Substitutions in a minibinder against ribonuclease VapC

The target is ribonuclease VapC from Gemmatimonadota.

Target sequence: MIVYAESSAVLAWLLGEARGDEVAQALGGAERIVASDLTLVECERVLIRAWSSGLLSEAARADQGAHLSRAAARWTILTLDEAVTERARRPFPLEPVRTLDALHLACALVARSAAPDVAVLSLDQHVLENATRLGFEVLP

Starting binder sequence: MSRFDRLWQRYQATEARYERTRDPRLIRRMERLLAEMKVELAEYSRRIRAASGQGNRLPVADARELLRQQAAVFRAIRVLRRIRRE

Predicted structure:
């Protein structure tokens, strides 16, 4: 199964947050992990915010960023091309959808256009509900 | 039509014949076709990574084709594992 990893799940896994172990199991069971530039940007922005607010040291921010980079090196990372952005400009089943969530759902749709068995991995309930309505298997 | 596509079509036709006939010679043929598909996928992956500035960061068009080939290979692997359990 190919899995599109949305940012909320990646962060929970990366930072060891609640449900991070469920996400780790889903990532480990995937035949191929797909993420996007958006996934990486969002995760890095969270790390930067945690550092700038005093919740992480500079060393911890750098360590977590390196961890993300090592894992993501094995993934397929979609650029946010016109196919993605044009789909994100159209409605989703459960509006309103935040812009970043629309981009994630559009990336998952692009991946499914190429492969029939794509699941969406997320901890964001609104992303999961839209993915379900779009016909995706959802994880965890 | 790419070499991967020709191999995939031959694999699918062979799989369909196996499901109808259960001829064990077709299993060996499916395995040979899968091995060739894996080689073609690896070559395609190397080419698009070499063309990409960041290896695994792909434009949608290249990512679509890579994922399509990976999905075909994964399906074939799952089918052959199922057959071997039987």
């Amino acid at each position: 199964m190919i899995v599109y990893a949305e940012s909320s799940a990646v962060l929970a896994w990366l930072l060891g947050e609640a449900r991070g172990d469920e996400v780790a199991q889903a990532l480990g069971g995937a035949e191929r992990i797909v993420a996007s530039d958006l996934t990486l940007v969002e995760c890095e922005r969270v790390l930067i915010r945690a550092w700038s607010s005093g919740l992480l040291s500079e060393a911890a921010r750098a360590d977590q960023g390196a961890h993300l980079s090592r894992a993501a090196a094995r993934w397929t990372i979609l650029t946010l091309d016109e196919a993605v952005t044009e789909r994100a400009r159209r409605p989703f089943p459960l509006e309103p959808v935040r812009t970043l969530d629309a981009l994630h759902l559009a990336c998952a749709l692009v991946a499914r256009s190429a492969a029939p068995d794509v699941a969406v991995l997320s901890l964001d309930q609104h992303v999961l509900e839209n993915a379900t309505r779009l016909g995706f298997e959802v994880l965890p | 039509m790419s070499r991967f596509d020709r191999l995939w079509q031959r694999y699918q036709a062979t799989e369909a014949r196996y499901e109808r006939t259960r001829d064990p010679r077709l299993i060996r043929r499916m395995e040979r076709l899968l091995a060739e598909m894996k080689v073609e996928l690896a070559e395609y992956s190397r080419r698009i990574r070499a063309a990409s500035g960041q290896g695994n960061r792909l434009p949608v068009a290249d990512a679509r084709e890579l994922l399509r080939q990976q999905a075909a290979v994964f399906r074939a692997i799952r089918v052959l594992r199922r057959i071997r359990r039987e």

All structures and binding effects described here come from computation rather than measurement.

Mutant 1 changes the binder's L to Y at position 66 and A to S at position 71, and scores below the starting design, which remains the running best. Both sites lie in helix 3. L66 only grazes target T76, whereas Y66 lies against target R32 and hydrogen bonds to it. S71 keeps alanine's contact with target A115. A hydroxyl may suit that nonpolar neighbor poorly, but either substitution could be responsible.

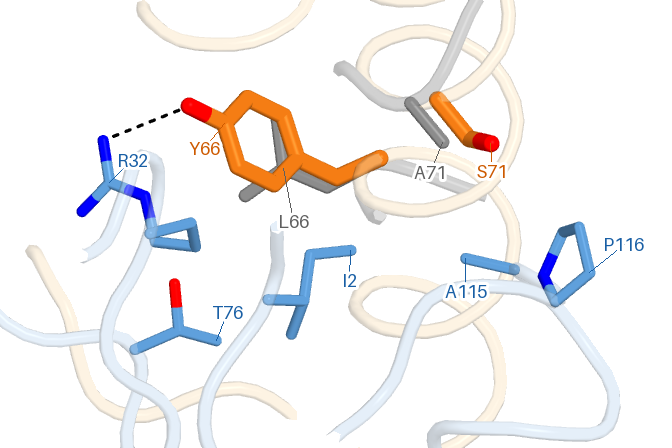
A to S at position 71 and L to Y at position 66, with old side chains gray, new ones orange and target residues, including R32, T76 and A115, blue. Here and below, any dashes link polar atoms that lie close in one sampled model; the description keeps to bonds found in a majority of the models.

Mutant 2, A to G at position 63, scores about level with the running best and is not kept. This helix 3 alanine brushes target T76 and L78, and glycine brushes only L78. Binder R64 and R68 gain contacts with target V110 and A114, respectively, without net benefit.

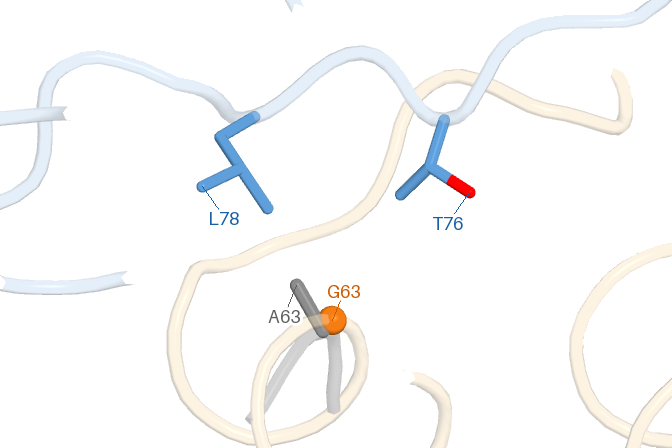
A to G at position 63, beside target T76 and L78.

Mutant 3, Q to F at position 70, scores above the running best and replaces it. Both side chains rest against target R32 from helix 3, but a flat aromatic ring plausibly covers the arginine better than a flexible amide does. The gain comes even though binder R57 loses contact with target T79.

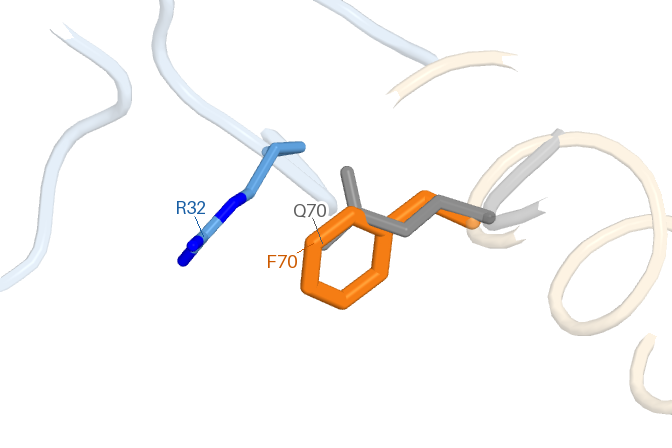
Q to F at position 70, beside target R32.

Mutant 4 combines R to K at position 64, L to F at position 67 and F to L at position 74. It scores far below the running best. Beforehand, these helix 3 residues all engage the target: R64 at S113 and A114, L67 at I2, V34 and A111, and F74 at E31 and R32. The mutant cannot be placed reliably, so crowding of the leucine's hydrophobic site by phenylalanine is only a possible explanation.

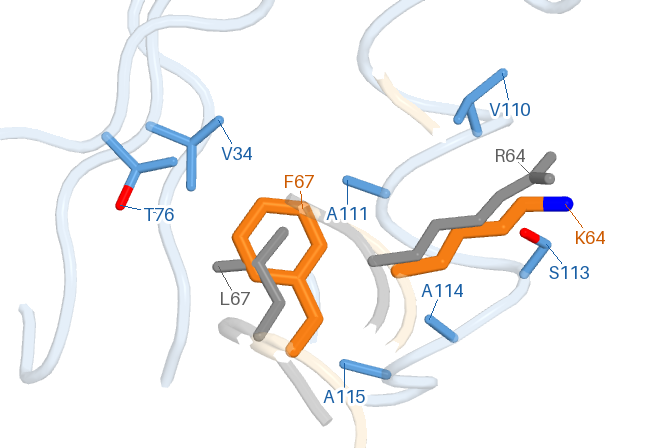
L to F at position 67 and R to K at position 64, with target V34, A111, S113 and A114.

Mutant 5, L to Q at position 66 with F to L at position 74, scores below the running best. Q66 turns a glancing contact with target T76 into a hydrogen bond. L74 keeps target E31 but loses R32, while binder F70 gains target I2 and E31. Losing the ring at position 74 may be the cost, although its effect is not isolated.

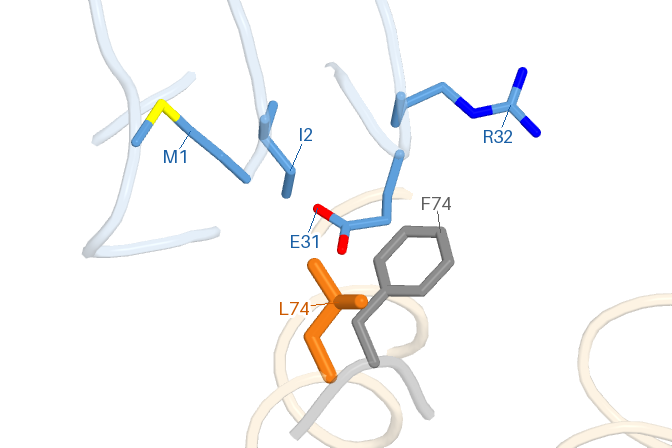
F to L at position 74, with target M1, I2, E31 and R32.

With N to G at position 56 and V to S at position 60, mutant 6 scores below the running best. In the loop before helix 3, N56 hydrogen bonds to the target backbone at A72, W75 and I77; glycine makes no lasting contact. S60 retains valine's backbone hydrogen bond to target D81 but gives up its packing against D81 and V110. Binder R64 also loses its bond to target S113. Any of these losses could contribute.

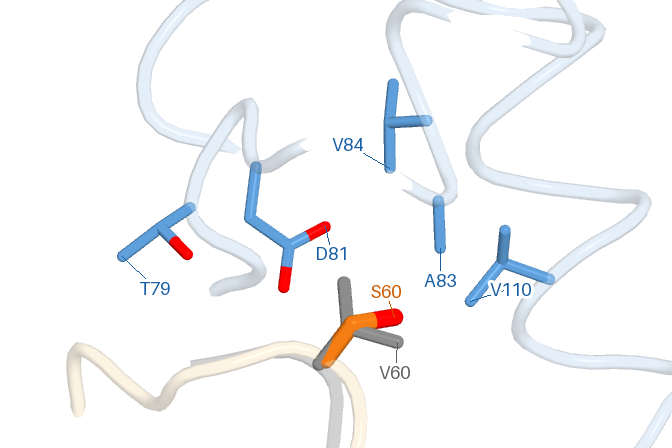
V to S at position 60, with target D81, V84 and V110.

Mutant 7, F to R at position 74, scores below the running best. The arginine forms salt bridges with target E31 and D117, but the ring's contact with target R32 disappears, and binder R78 loses its own bridge to E31. The new charge appears to compete for a partner already engaged, and exposed ion pairs often repay little of the cost of shedding water.

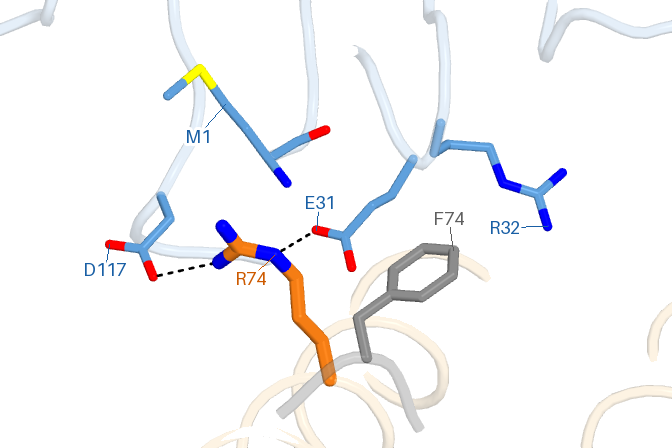
F to R at position 74, with target E31, R32 and D117.

Mutant 8 pairs R to E at position 49 with R to K at position 64. It scores above the running best, and both substitutions are carried forward. R49, in helix 2, holds a positive charge near target R32; glutamate presumably relieves that repulsion, though it makes no persistent contact. K64 gives up the hydrogen bond to target S113 and lies against V110 and A114, which may suit its hydrocarbon stem. Neither substitution can be credited alone.

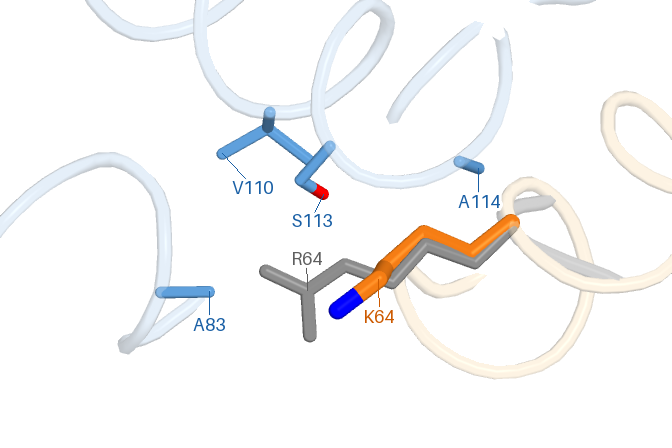
R to K at position 64, with target V110, S113 and A114.

Mutant 9, L to Q at position 67 with F to Y at position 70, scores far below the running best. No dependable binding arrangement emerges. Glutamine would put a polar amide where leucine meets target I2, V34 and A111, a likely penalty, but an added hydroxyl on the ring facing target R32 may also matter.

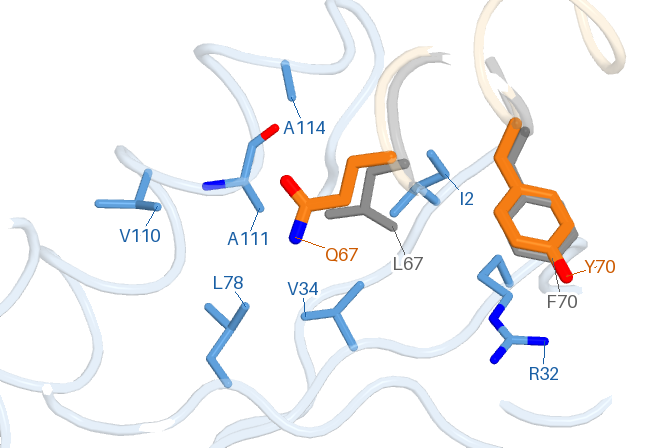
L to Q at position 67 and F to Y at position 70, overlaid on the earlier design's pose, with target I2, R32, V34 and A111.

Mutant 10, E to A at position 43, scores about the same as the running best and is set aside. Neither residue at this helix 2 site engages the target steadily.

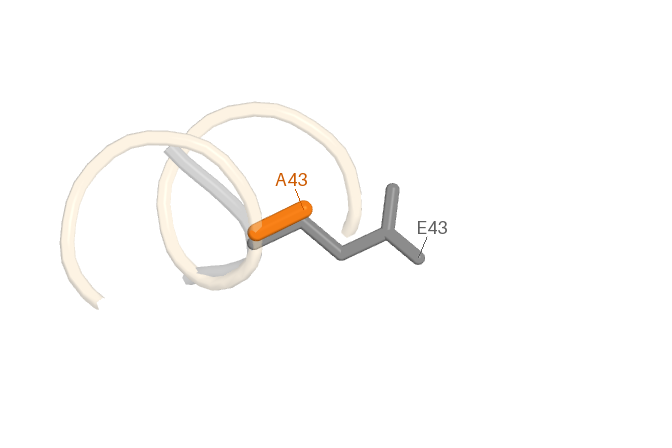
E to A at position 43, with no target residue close enough to draw.

Mutant 11 carries R to Q at position 10 and L to I at position 80, and scores roughly even with the running best, which stays. The sites, in helices 1 and 3, lack sustained target contact before and after.

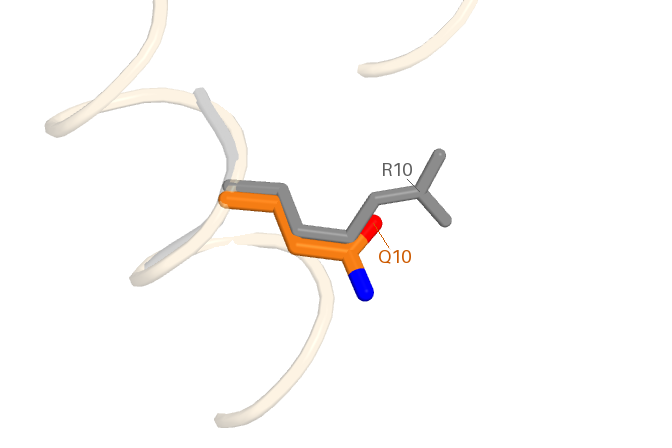
R to Q at position 10, with no target residue nearby.

Mutant 12 changes R to G at position 68, F to L at position 70 and F to V at position 74, and scores far below the running best. Position 68 still skims target A114, and L70 touches target I2 as well as R32. V74, however, keeps only target E31, where F74 in the running best also reaches I2 and R32. Binder L58, K64 and L67 lose interactions too. Reduced aromatic coverage and a helix loosened by glycine are both plausible causes.

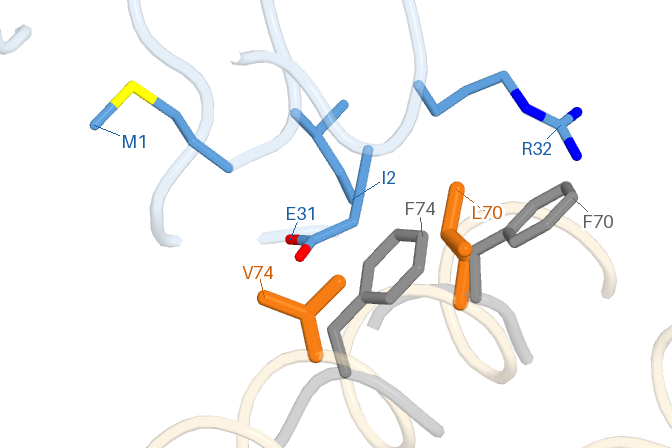
F to V at position 74 and F to L at position 70, with target I2, E31 and R32.

Mutant 13 brings together P to N at position 59, K to M at position 64 and F to R at position 70. It scores far below the running best, and its placement on the target is uncertain. It removes a loop proline lightly touching target T79 and D81, the lysine against target V110 and A114, and the ring against target R32. Repulsion between binder R70 and that arginine could contribute, as could a more flexible loop.

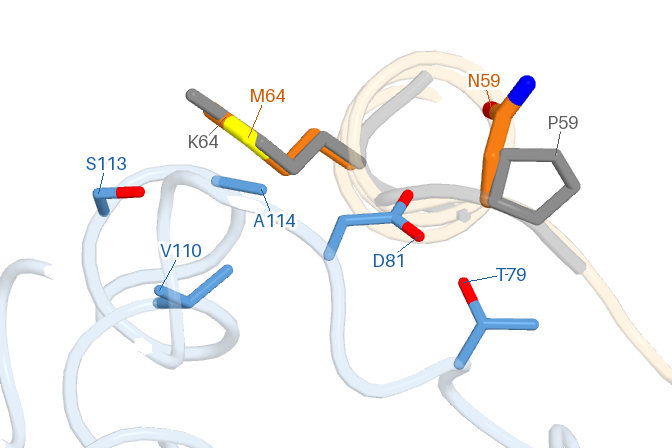
K to M at position 64 and P to N at position 59, with target T79, D81, V110 and A114.

Mutant 14, N to F at position 56, scores far below the running best. Phenylalanine settles against target L40, A72, A73 and I77, but the hydrogen bonds to the target backbone vanish, and binder V60 loses target V110. Because this substitution stands alone, it strongly suggests that the site needs a compact hydrogen-bonding group more than extra nonpolar surface.

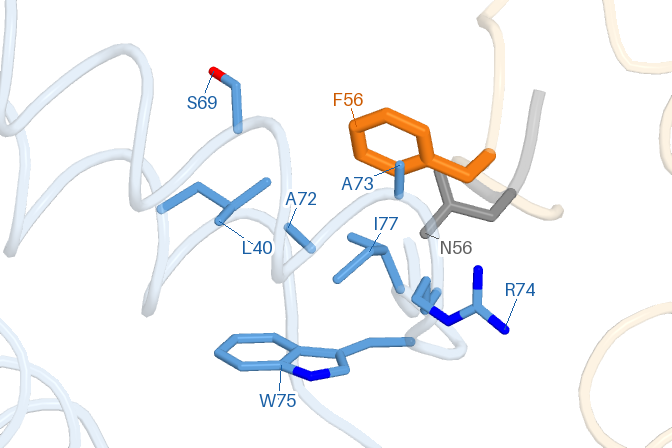
N to F at position 56, with target L40, A72, A73, W75 and I77.

With L to Y at position 58, L to A at position 66 and A to S at position 71, mutant 15 scores far below the running best. In the loop, Y58 preserves the backbone hydrogen bonds to target I77 and T79 and adds contact with T76. A66 no longer reaches that threonine, S71 still meets target A115, and binder F74 loses target R32. These modest shifts do not readily explain so large a drop.

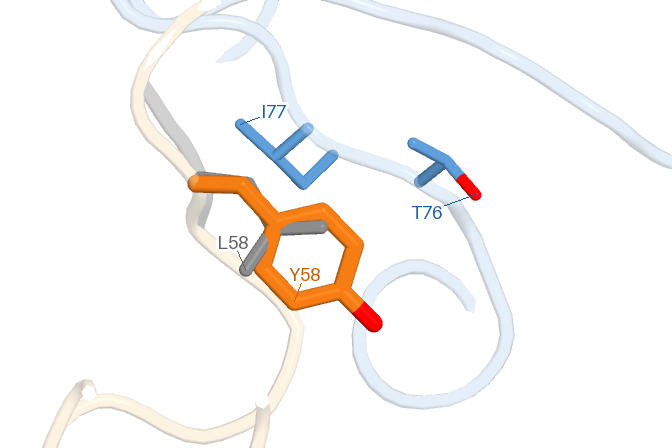
L to Y at position 58, beside target T76 and I77.

Mutant 16 changes I to V at position 48, Q to K at position 54 and L to I at position 80. It scores above the running best and takes its place. None of these sites, in helix 2, the loop and helix 3, holds a stable target contact before or after. Binder N56 gains a hydrogen bond to the backbone of target A73 and loses its packing against W75. A subtle loop adjustment is possible, but the contacts do not identify the cause.

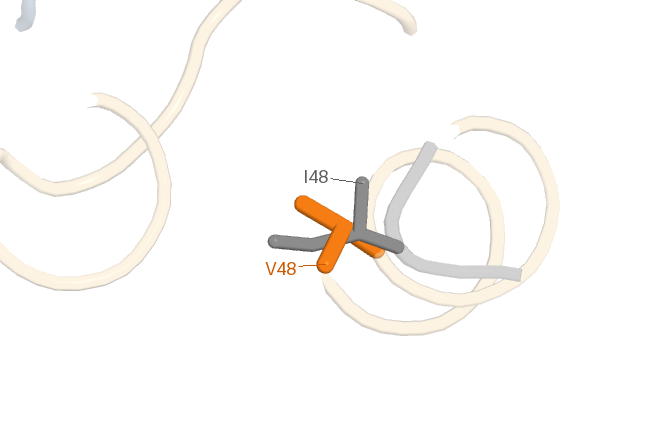
I to V at position 48, with no target residue within drawing range.

Mutant 16 is the best design overall and scores far above the start, with a confidently predicted interface. It carries I to V at position 48, R to E at position 49, Q to K at position 54, R to K at position 64, Q to F at position 70 and L to I at position 80.

Final binder sequence: MSRFDRLWQRYQATEARYERTRDPRLIRRMERLLAEMKVELAEYSRRVEAASGKGNRLPVADAKELLRQFAAVFRAIRVIRRIRRE

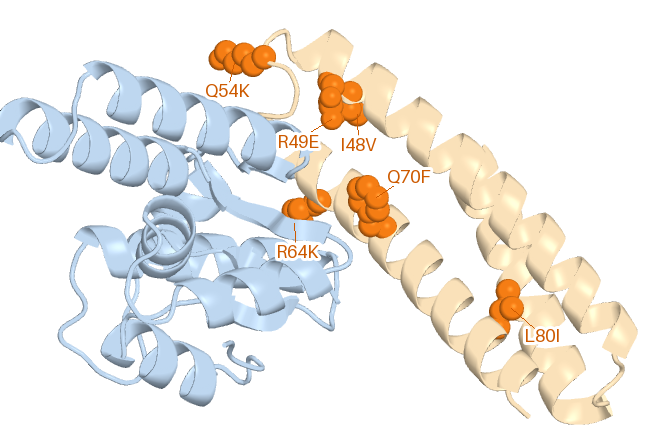
The whole final complex, with the target pale blue, the binder pale orange and side chains that differ from the start as orange spheres.

Against this target, the predictions favor a hydrogen-bonded loop followed by a largely nonpolar helical face. In the binder's loop, asparagine at position 56 bonds to the target backbone, R57 pairs with target D37, and the backbone of L58 joins the target strand around I77 and T79. Along helix 3, the favored design sets V60 and K64 against target V110, L67 among target I2, V34 and A111, and a small A71 against target A115, although these positions change only in combined mutants. Single substitutions support phenylalanine at positions 70 and 74, beside target R32, while binder R78 supplies the salt bridge to target E31.

The predictions argue against replacing N56 with a bulky nonpolar residue or trading F74 for a positive charge. More tentatively, they disfavor polar groups at positions 60, 67 and 71, a larger residue at position 67, and positive charge near target R32. A new hydrogen bond or salt bridge does not by itself ensure stronger predicted binding, especially when existing packing is lost.